# Redesigning a minibinder against a bacterial pRiA4b Orf3-like protein

The target was a bacterial protein containing a plasmid pRiA4b Orf3-like domain. Its modelled binding site consisted largely of loops, with contributions from helices and strands, and was rich in aromatic and acidic side chains.

Target sequence: MSKSSIYQLKISWNKKIHRIIAIKGNSSLYKLAEFIIHAYNFDFDHAFGFYNNIKKRYDSTEKYELFADDGYECSPGAKGVSKTYLCDVFEKEKKMLFMFDYGDGWEFIVECIDVLEPTPKIKYPHILEKEGRAPKQYR

Starting minibinder, 68 residues long: MMTEEEYVLVEIYLSLARKVRKKYKDPEEREKKLEEVIEAMKEVFGIDEKLVEIMEKTYYEIFERRER

In the starting model, the binder's N-terminal loop lay against target C74 and P76. Its first helix ran past target Y58, E65, F67, Y102 and H46, while its third helix met target Y72, F67, L66, D45 and Y30.

All structures and binding outcomes described here were estimated by computation, and none was measured. Each trial altered the baseline, meaning the best design up to that point, and was compared with it.

## Trial 1: Y7W

Y7W, in the binder's first helix, was predicted to be severely damaging. The tyrosine had hydrogen-bonded to target E65 and rested against target F67 and Y102. The tryptophan variant could not be placed reliably on the target, so a poor fit of the larger ring was only a possible explanation.

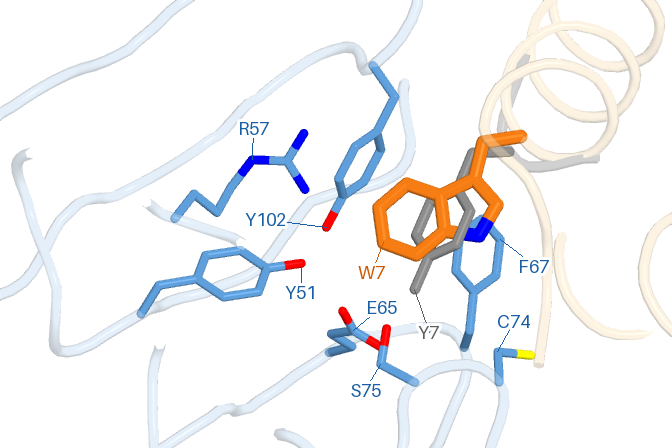
Y7W near target E65, F67 and Y102, with the old side chain in gray, the new one in orange and target residues in blue. Each close-up shows one of several predicted models, with close polar atoms joined by dashes; the text goes by what most predictions agree on, which may be fewer bonds.

## Trial 2: Y7F

The more conservative Y7F also scored far below the baseline. Phenylalanine preserved the packing against target E65, F67 and Y102, but lacked the hydroxyl that had bonded to E65. This suggested that filling the space was insufficient and that the carboxylate needed a polar partner.

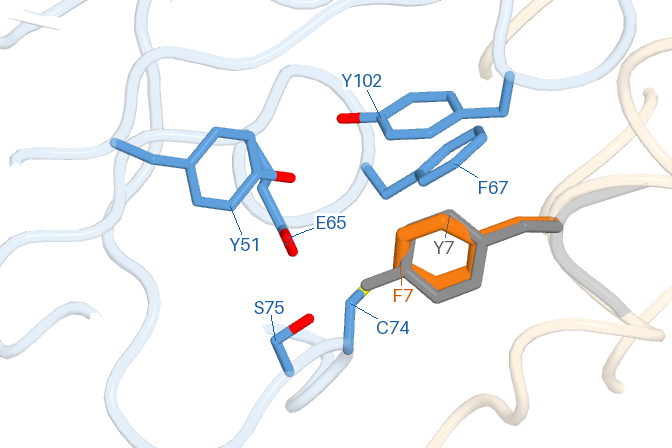
Y7F beside target E65, F67 and Y102.

## Trial 3: M2Y

With M2Y in its N-terminal loop, the design was predicted to bind much worse. Tyrosine kept the backbone hydrogen bond and packing with target C74 but lost methionine's contact with target F67. A flexible chain may have reached that ring where a rigid aromatic group could not.

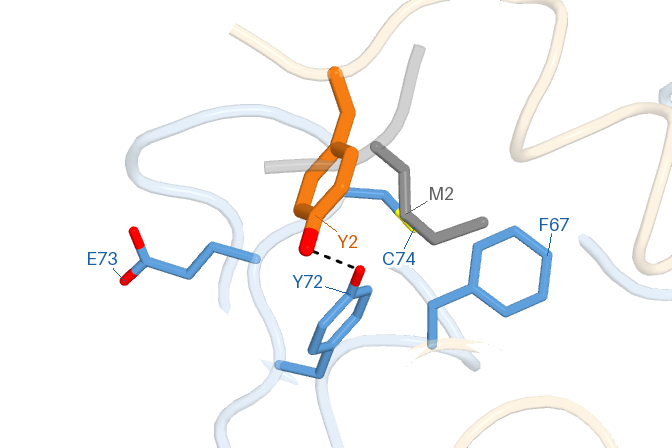
M2Y with target F67, Y72, E73 and C74.

## Trial 4: E4Q

E4Q, early in the first helix, was predicted to be tolerated without gain and was not adopted. Like glutamate, glutamine lay against target Y58 and hydrogen-bonded to it, so that interaction appeared not to require a negative charge.

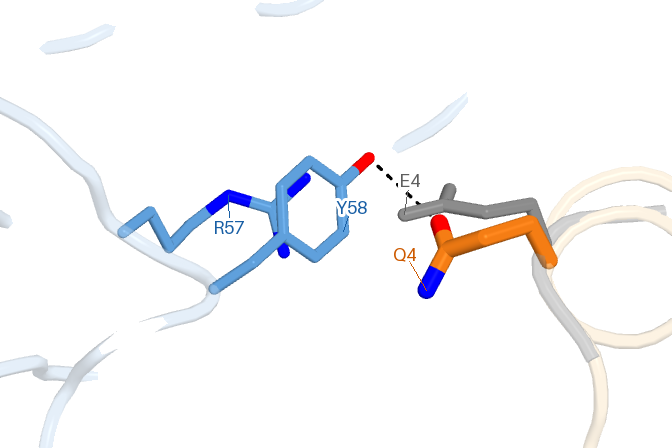
E4Q next to target R57 and Y58.

## Trial 5: E61Q

In the third helix, E61Q was computed to be favorable and entered the baseline. Glutamate had placed a negative charge near target D69 and D70. Glutamine retained the backbone hydrogen bond to target Y30 and the packing against target L66, and added a hydrogen bond to D69. Trading repulsion for a polar contact probably helped, even though binder R65 lost its contacts with target Y30 and S82.

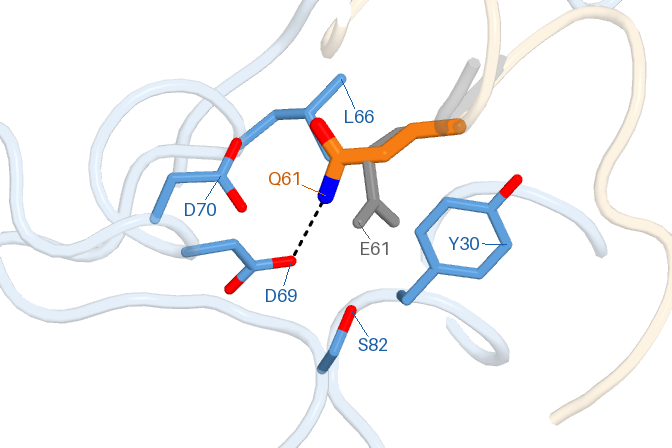
E61Q among target Y30, L66, D69 and D70.

## Trial 6: E11Y

The first-helix change E11Y was computed to be highly unfavorable. Despite lying near the like charge of target D101, glutamate had hydrogen-bonded to target H46 and to the backbone of target A47 and Y102. The variant gave no dependable model of the complex, plausibly because a bulky phenol could not reproduce that carboxylate network.

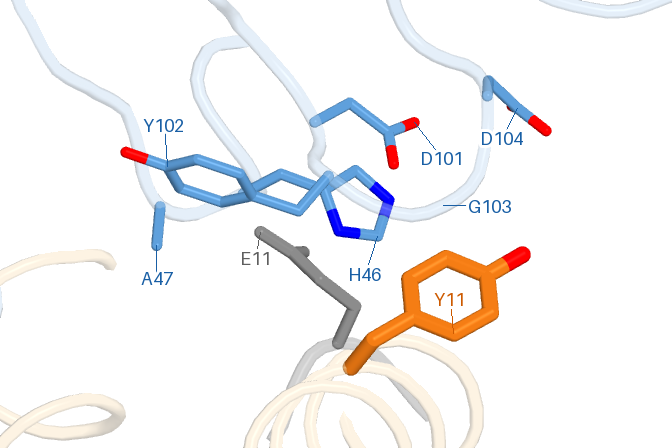
E11Y with target H46, A47, D101 and Y102.

## Trial 7: M2N

M2N scored below the baseline. Asparagine still touched target C74, but both the backbone hydrogen bond to it and the packing against target F67 disappeared, and binder M1 left target P76. New contacts elsewhere, including a salt bridge from binder E4 to target R57, apparently did not compensate for the loosened loop.

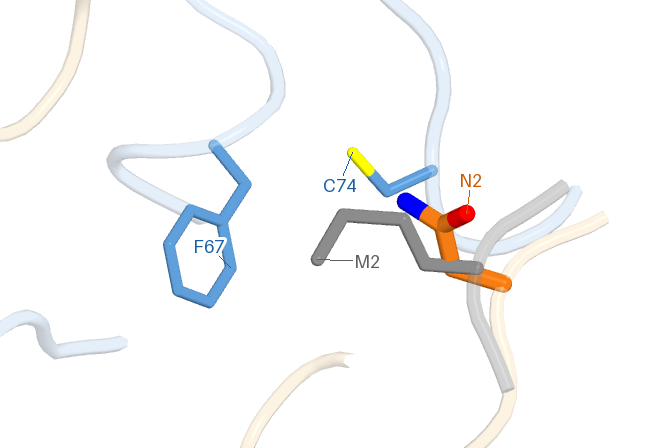
M2N beside target F67 and C74.

## Trial 8: R68K

At the binder's C-terminus, R68K scored level with the baseline, which was kept. Arginine had only grazed the target around Y30 and S82, and lysine made no lasting contact, consistent with a position peripheral to the interface.

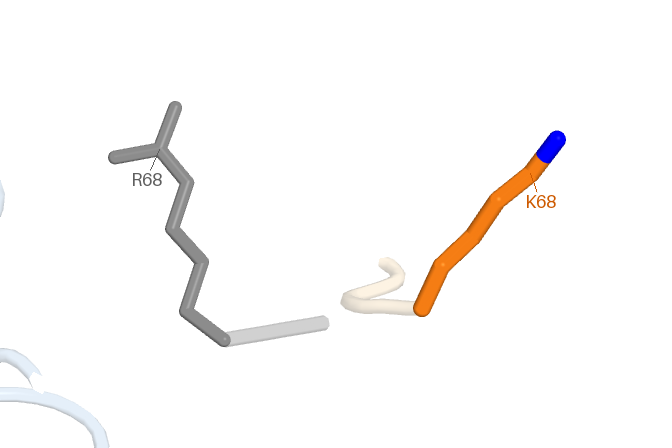
R68K, with the old binder superimposed on the new pose and no target residue near enough to draw.

## Trial 9: F63R

F63R, in the third helix, was predicted to be damaging. Phenylalanine had lain against target D45, whereas arginine found no stable partner. Although a positive charge might seem suited to an aspartate neighbor, the ring's packing was lost and no salt bridge replaced it.

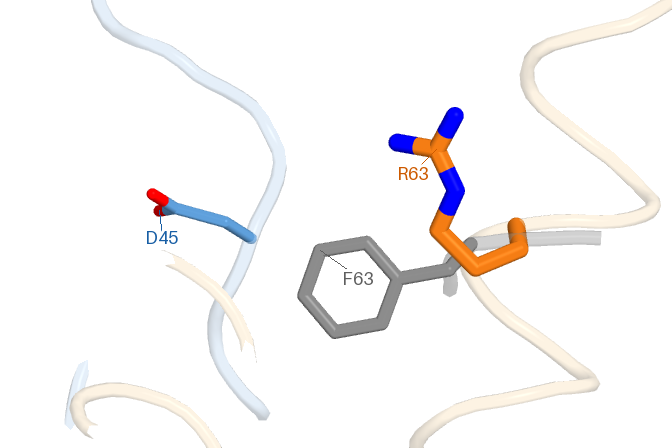
F63R near target D45.

## Trial 10: K57R

K57R, also in the third helix, was predicted to be advantageous and was carried forward with E61Q. In the baseline, lysine had only brushed target D70 and Y72, and arginine made similarly faint contact with D70. These contacts did not explain the gain.

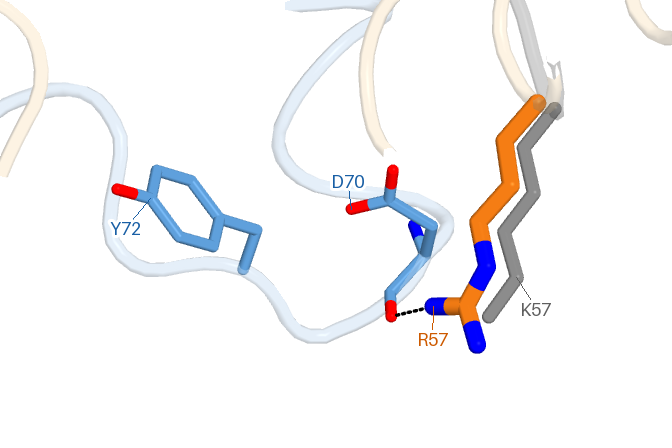
K57R with target D70 and Y72.

## Trial 11: V10A and Q61M

A design combining V10A in the first helix with Q61M in the third was predicted to bind worse. Alanine still touched target F67, as valine had. Methionine kept glutamine's contacts with target Y30 and L66 and added packing against Y30. Less coverage of F67, or the loss of a polar amide near the target's acidic loop, could have been responsible, but neither change was tested alone.

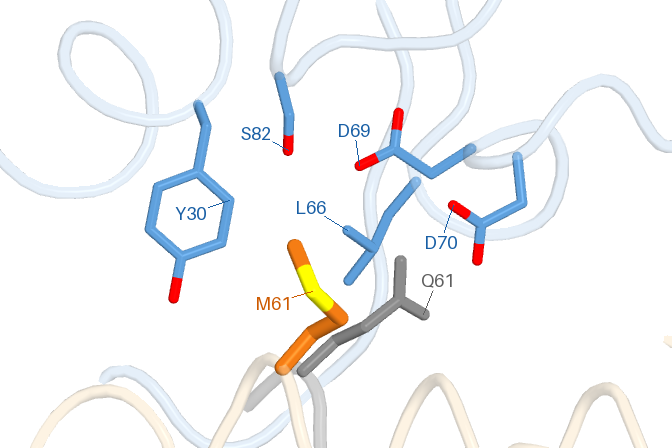
Q61M among target Y30, L66, D69 and D70.

## Trial 12: K32E

The charge reversal K32E was computed to be neutral and was not retained. It lay in the binder's second helix, where neither lysine nor glutamate engaged the target consistently, which probably explained the indifference to charge.

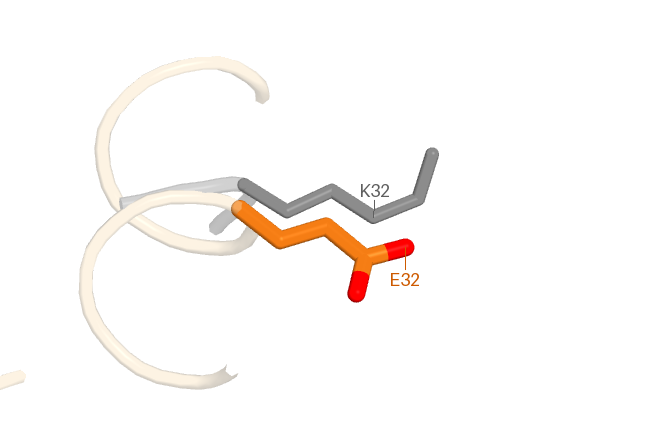
K32E, with no target residue close enough to show.

## Trial 13: E11L

E11L scored far below the baseline. Leucine could not form glutamate's side-chain hydrogen bonds to target H46, A47 and Y102, and the binder's placement became uncertain. As with E11Y, losing this network seemed to outweigh any relief of repulsion from target D101.

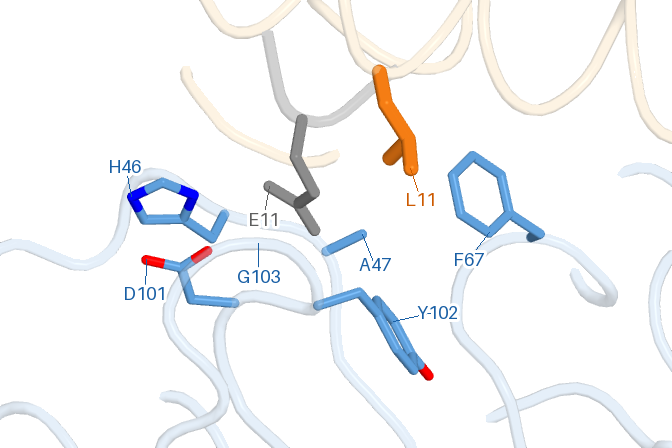
E11L near target H46, A47, D101 and Y102.

## Trial 14: R57Y

The binder change R57Y was computed to be unfavorable, so arginine stayed. Tyrosine settled against target D69 and D70, where arginine had only skimmed D70. Closer contact thus brought no benefit, perhaps because a positive charge suited this acidic patch better than a neutral ring.

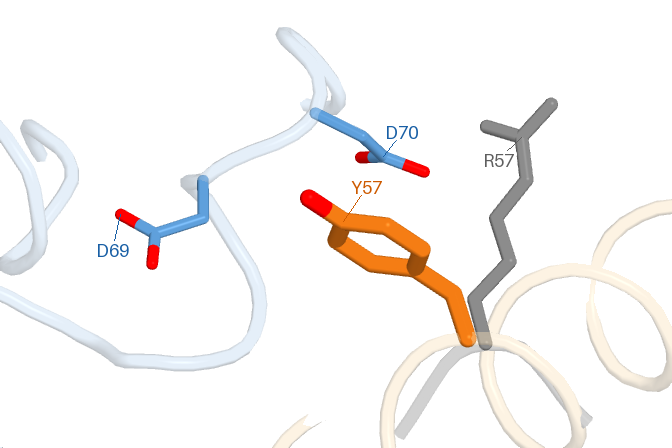
Binder R57Y beside target D69 and D70.

## Trial 15: Y7R and F63Y

Together, Y7R and F63Y scored above the baseline, and both were adopted. Arginine replaced tyrosine's hydrogen bond to target E65 with a salt bridge, kept the packing against target F67 and Y102, and bonded to the backbone of target C74. Binder Y63 rested on target D45 as phenylalanine had, while binder E4 gained a salt bridge to target R57.

The new contacts at position 7 offered the likelier explanation and agreed with the need for a polar partner suggested by Y7F. The contribution of each change nevertheless remained unresolved.

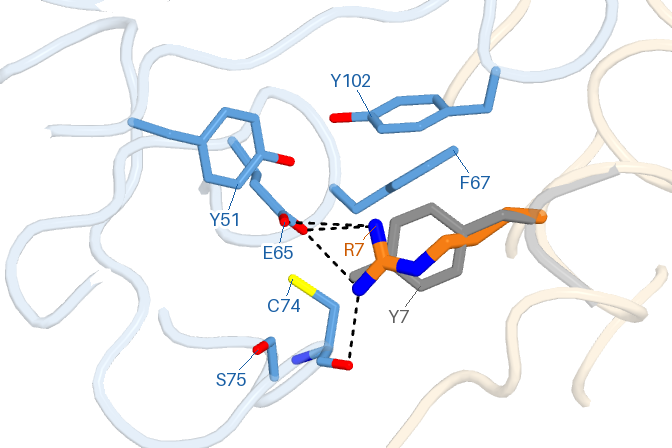
Y7R with target E65, F67, C74 and Y102.

## Trial 16: E11D

E11D was predicted to be tolerated, leaving the baseline unchanged. The shorter aspartate preserved the hydrogen bonds to target H46 and the backbone of target A47 and Y102, and binder S15 gained a bond to H46. Set against the tyrosine and leucine variants, this implied that the carboxylate mattered more than its exact reach.

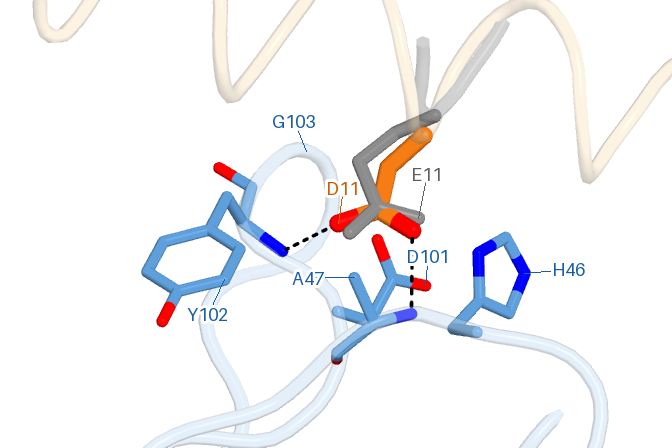
E11D among target H46, A47, D101 and Y102.

## Trial 17: M1E

At the N-terminus, M1E scored about the same as the baseline and was set aside. Glutamate lost methionine's contact with target S75 but retained the packing against target P76 and the hydrogen bond to target E73. That bond joined the two backbones, which may explain why the side chain mattered little.

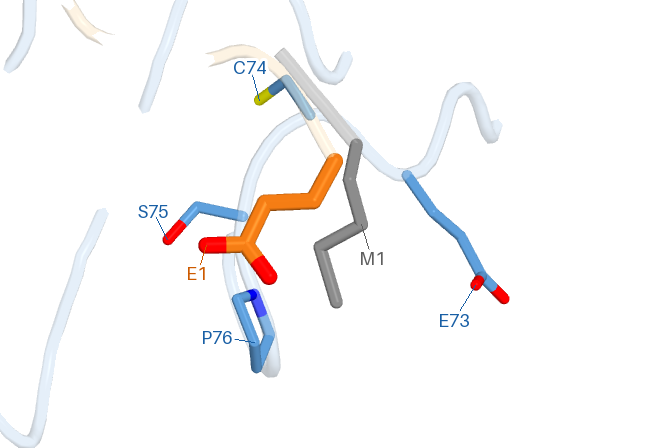
M1E alongside target E73, C74, S75 and P76.

## Trial 18: L14H and R65S

Pairing L14H in the first helix with R65S in the C-terminal loop was predicted to be very damaging. Leucine had packed against target H46, whereas histidine made only glancing contact with target D45 and H46. Binder position 65 scarcely reached target Y30 before or after, and binder R57 lost its contact with target Y72. The missing leucine packing was a plausible cause, although the pair did not isolate it.

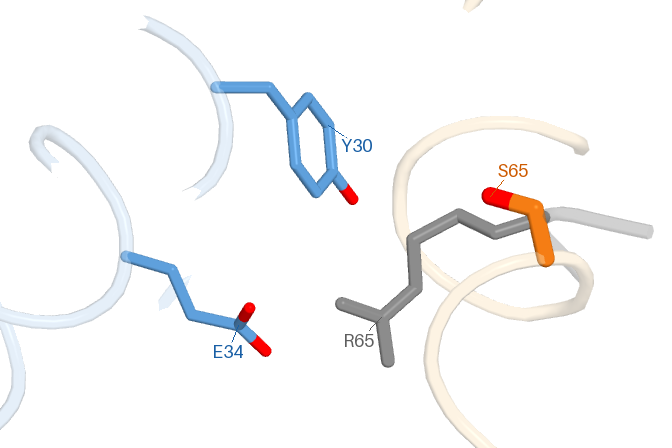
R65S near target Y30 and E34.

## Trial 19: M2Q and R65H

With M2Q and R65H in its terminal loops, the design was predicted to bind worse. Glutamine bonded to the backbone of target E73 but gave up methionine's contacts with target F67, Y72 and C74, and binder M1 came away from target S75 and P76. Histidine lost arginine's marginal contact with target Y30. The pattern resembled the earlier losses at position 2, though R65H may have contributed.

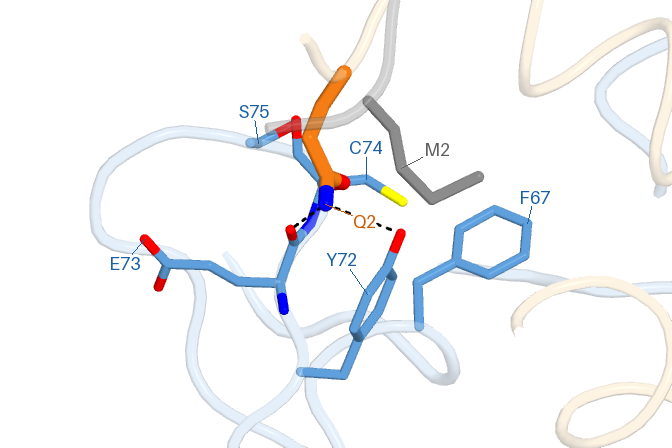
M2Q with target F67, Y72, E73 and C74.

## The design with Y7R, K57R, E61Q and F63Y

The best design came from trial 15 and carried Y7R, K57R, E61Q and F63Y. It scored far above the starting design, and its interface was predicted with confidence.

Final sequence: MMTEEERVLVEIYLSLARKVRKKYKDPEEREKKLEEVIEAMKEVFGIDEKLVEIMERTYYQIYERRER

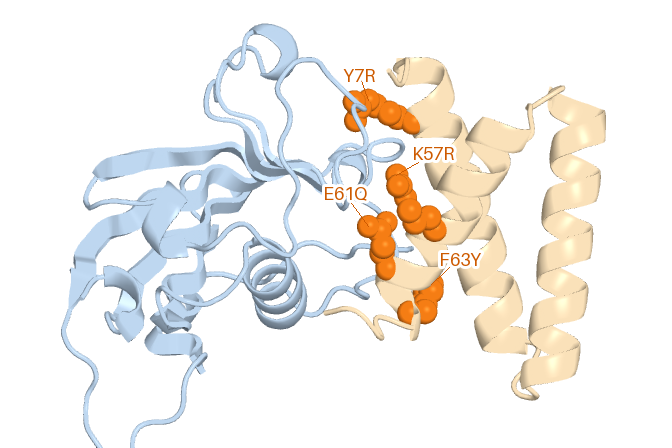
The final complex, with the target in pale blue, the binder in pale orange and side chains that differ from the start as orange spheres.

## What the predictions favored

On the first helix, the predictions favored a carboxylate at binder position 11, either glutamate or aspartate, to bond with target H46 and the nearby backbone. Position 7 did best with a side chain that could both pack against target F67 and Y102 and donate a hydrogen bond to target E65, as tyrosine and arginine did. Binder R18 formed salt bridges with target D43 and D45 but was never varied.

Nonpolar packing surrounded these polar contacts. Binder M2, V10, I54 and T58 gathered around target F67, while binder L14 and I62 covered target H46. Methionine was preferred at position 2, where every replacement lost F67. The case for keeping V10 and L14 rested on paired changes.

Along the third helix, the target's acidic surface favored a neutral amide at binder position 61, arginine at 57 and an aromatic ring at 63. Binder positions 1, 4, 32 and 68 accepted the changes tried. The choices to avoid, on these predictions, were a negative charge facing target D69 and D70, phenylalanine or tryptophan at binder position 7, tyrosine at 57, arginine at 63, and a hydrophobic or aromatic replacement for the carboxylate at 11.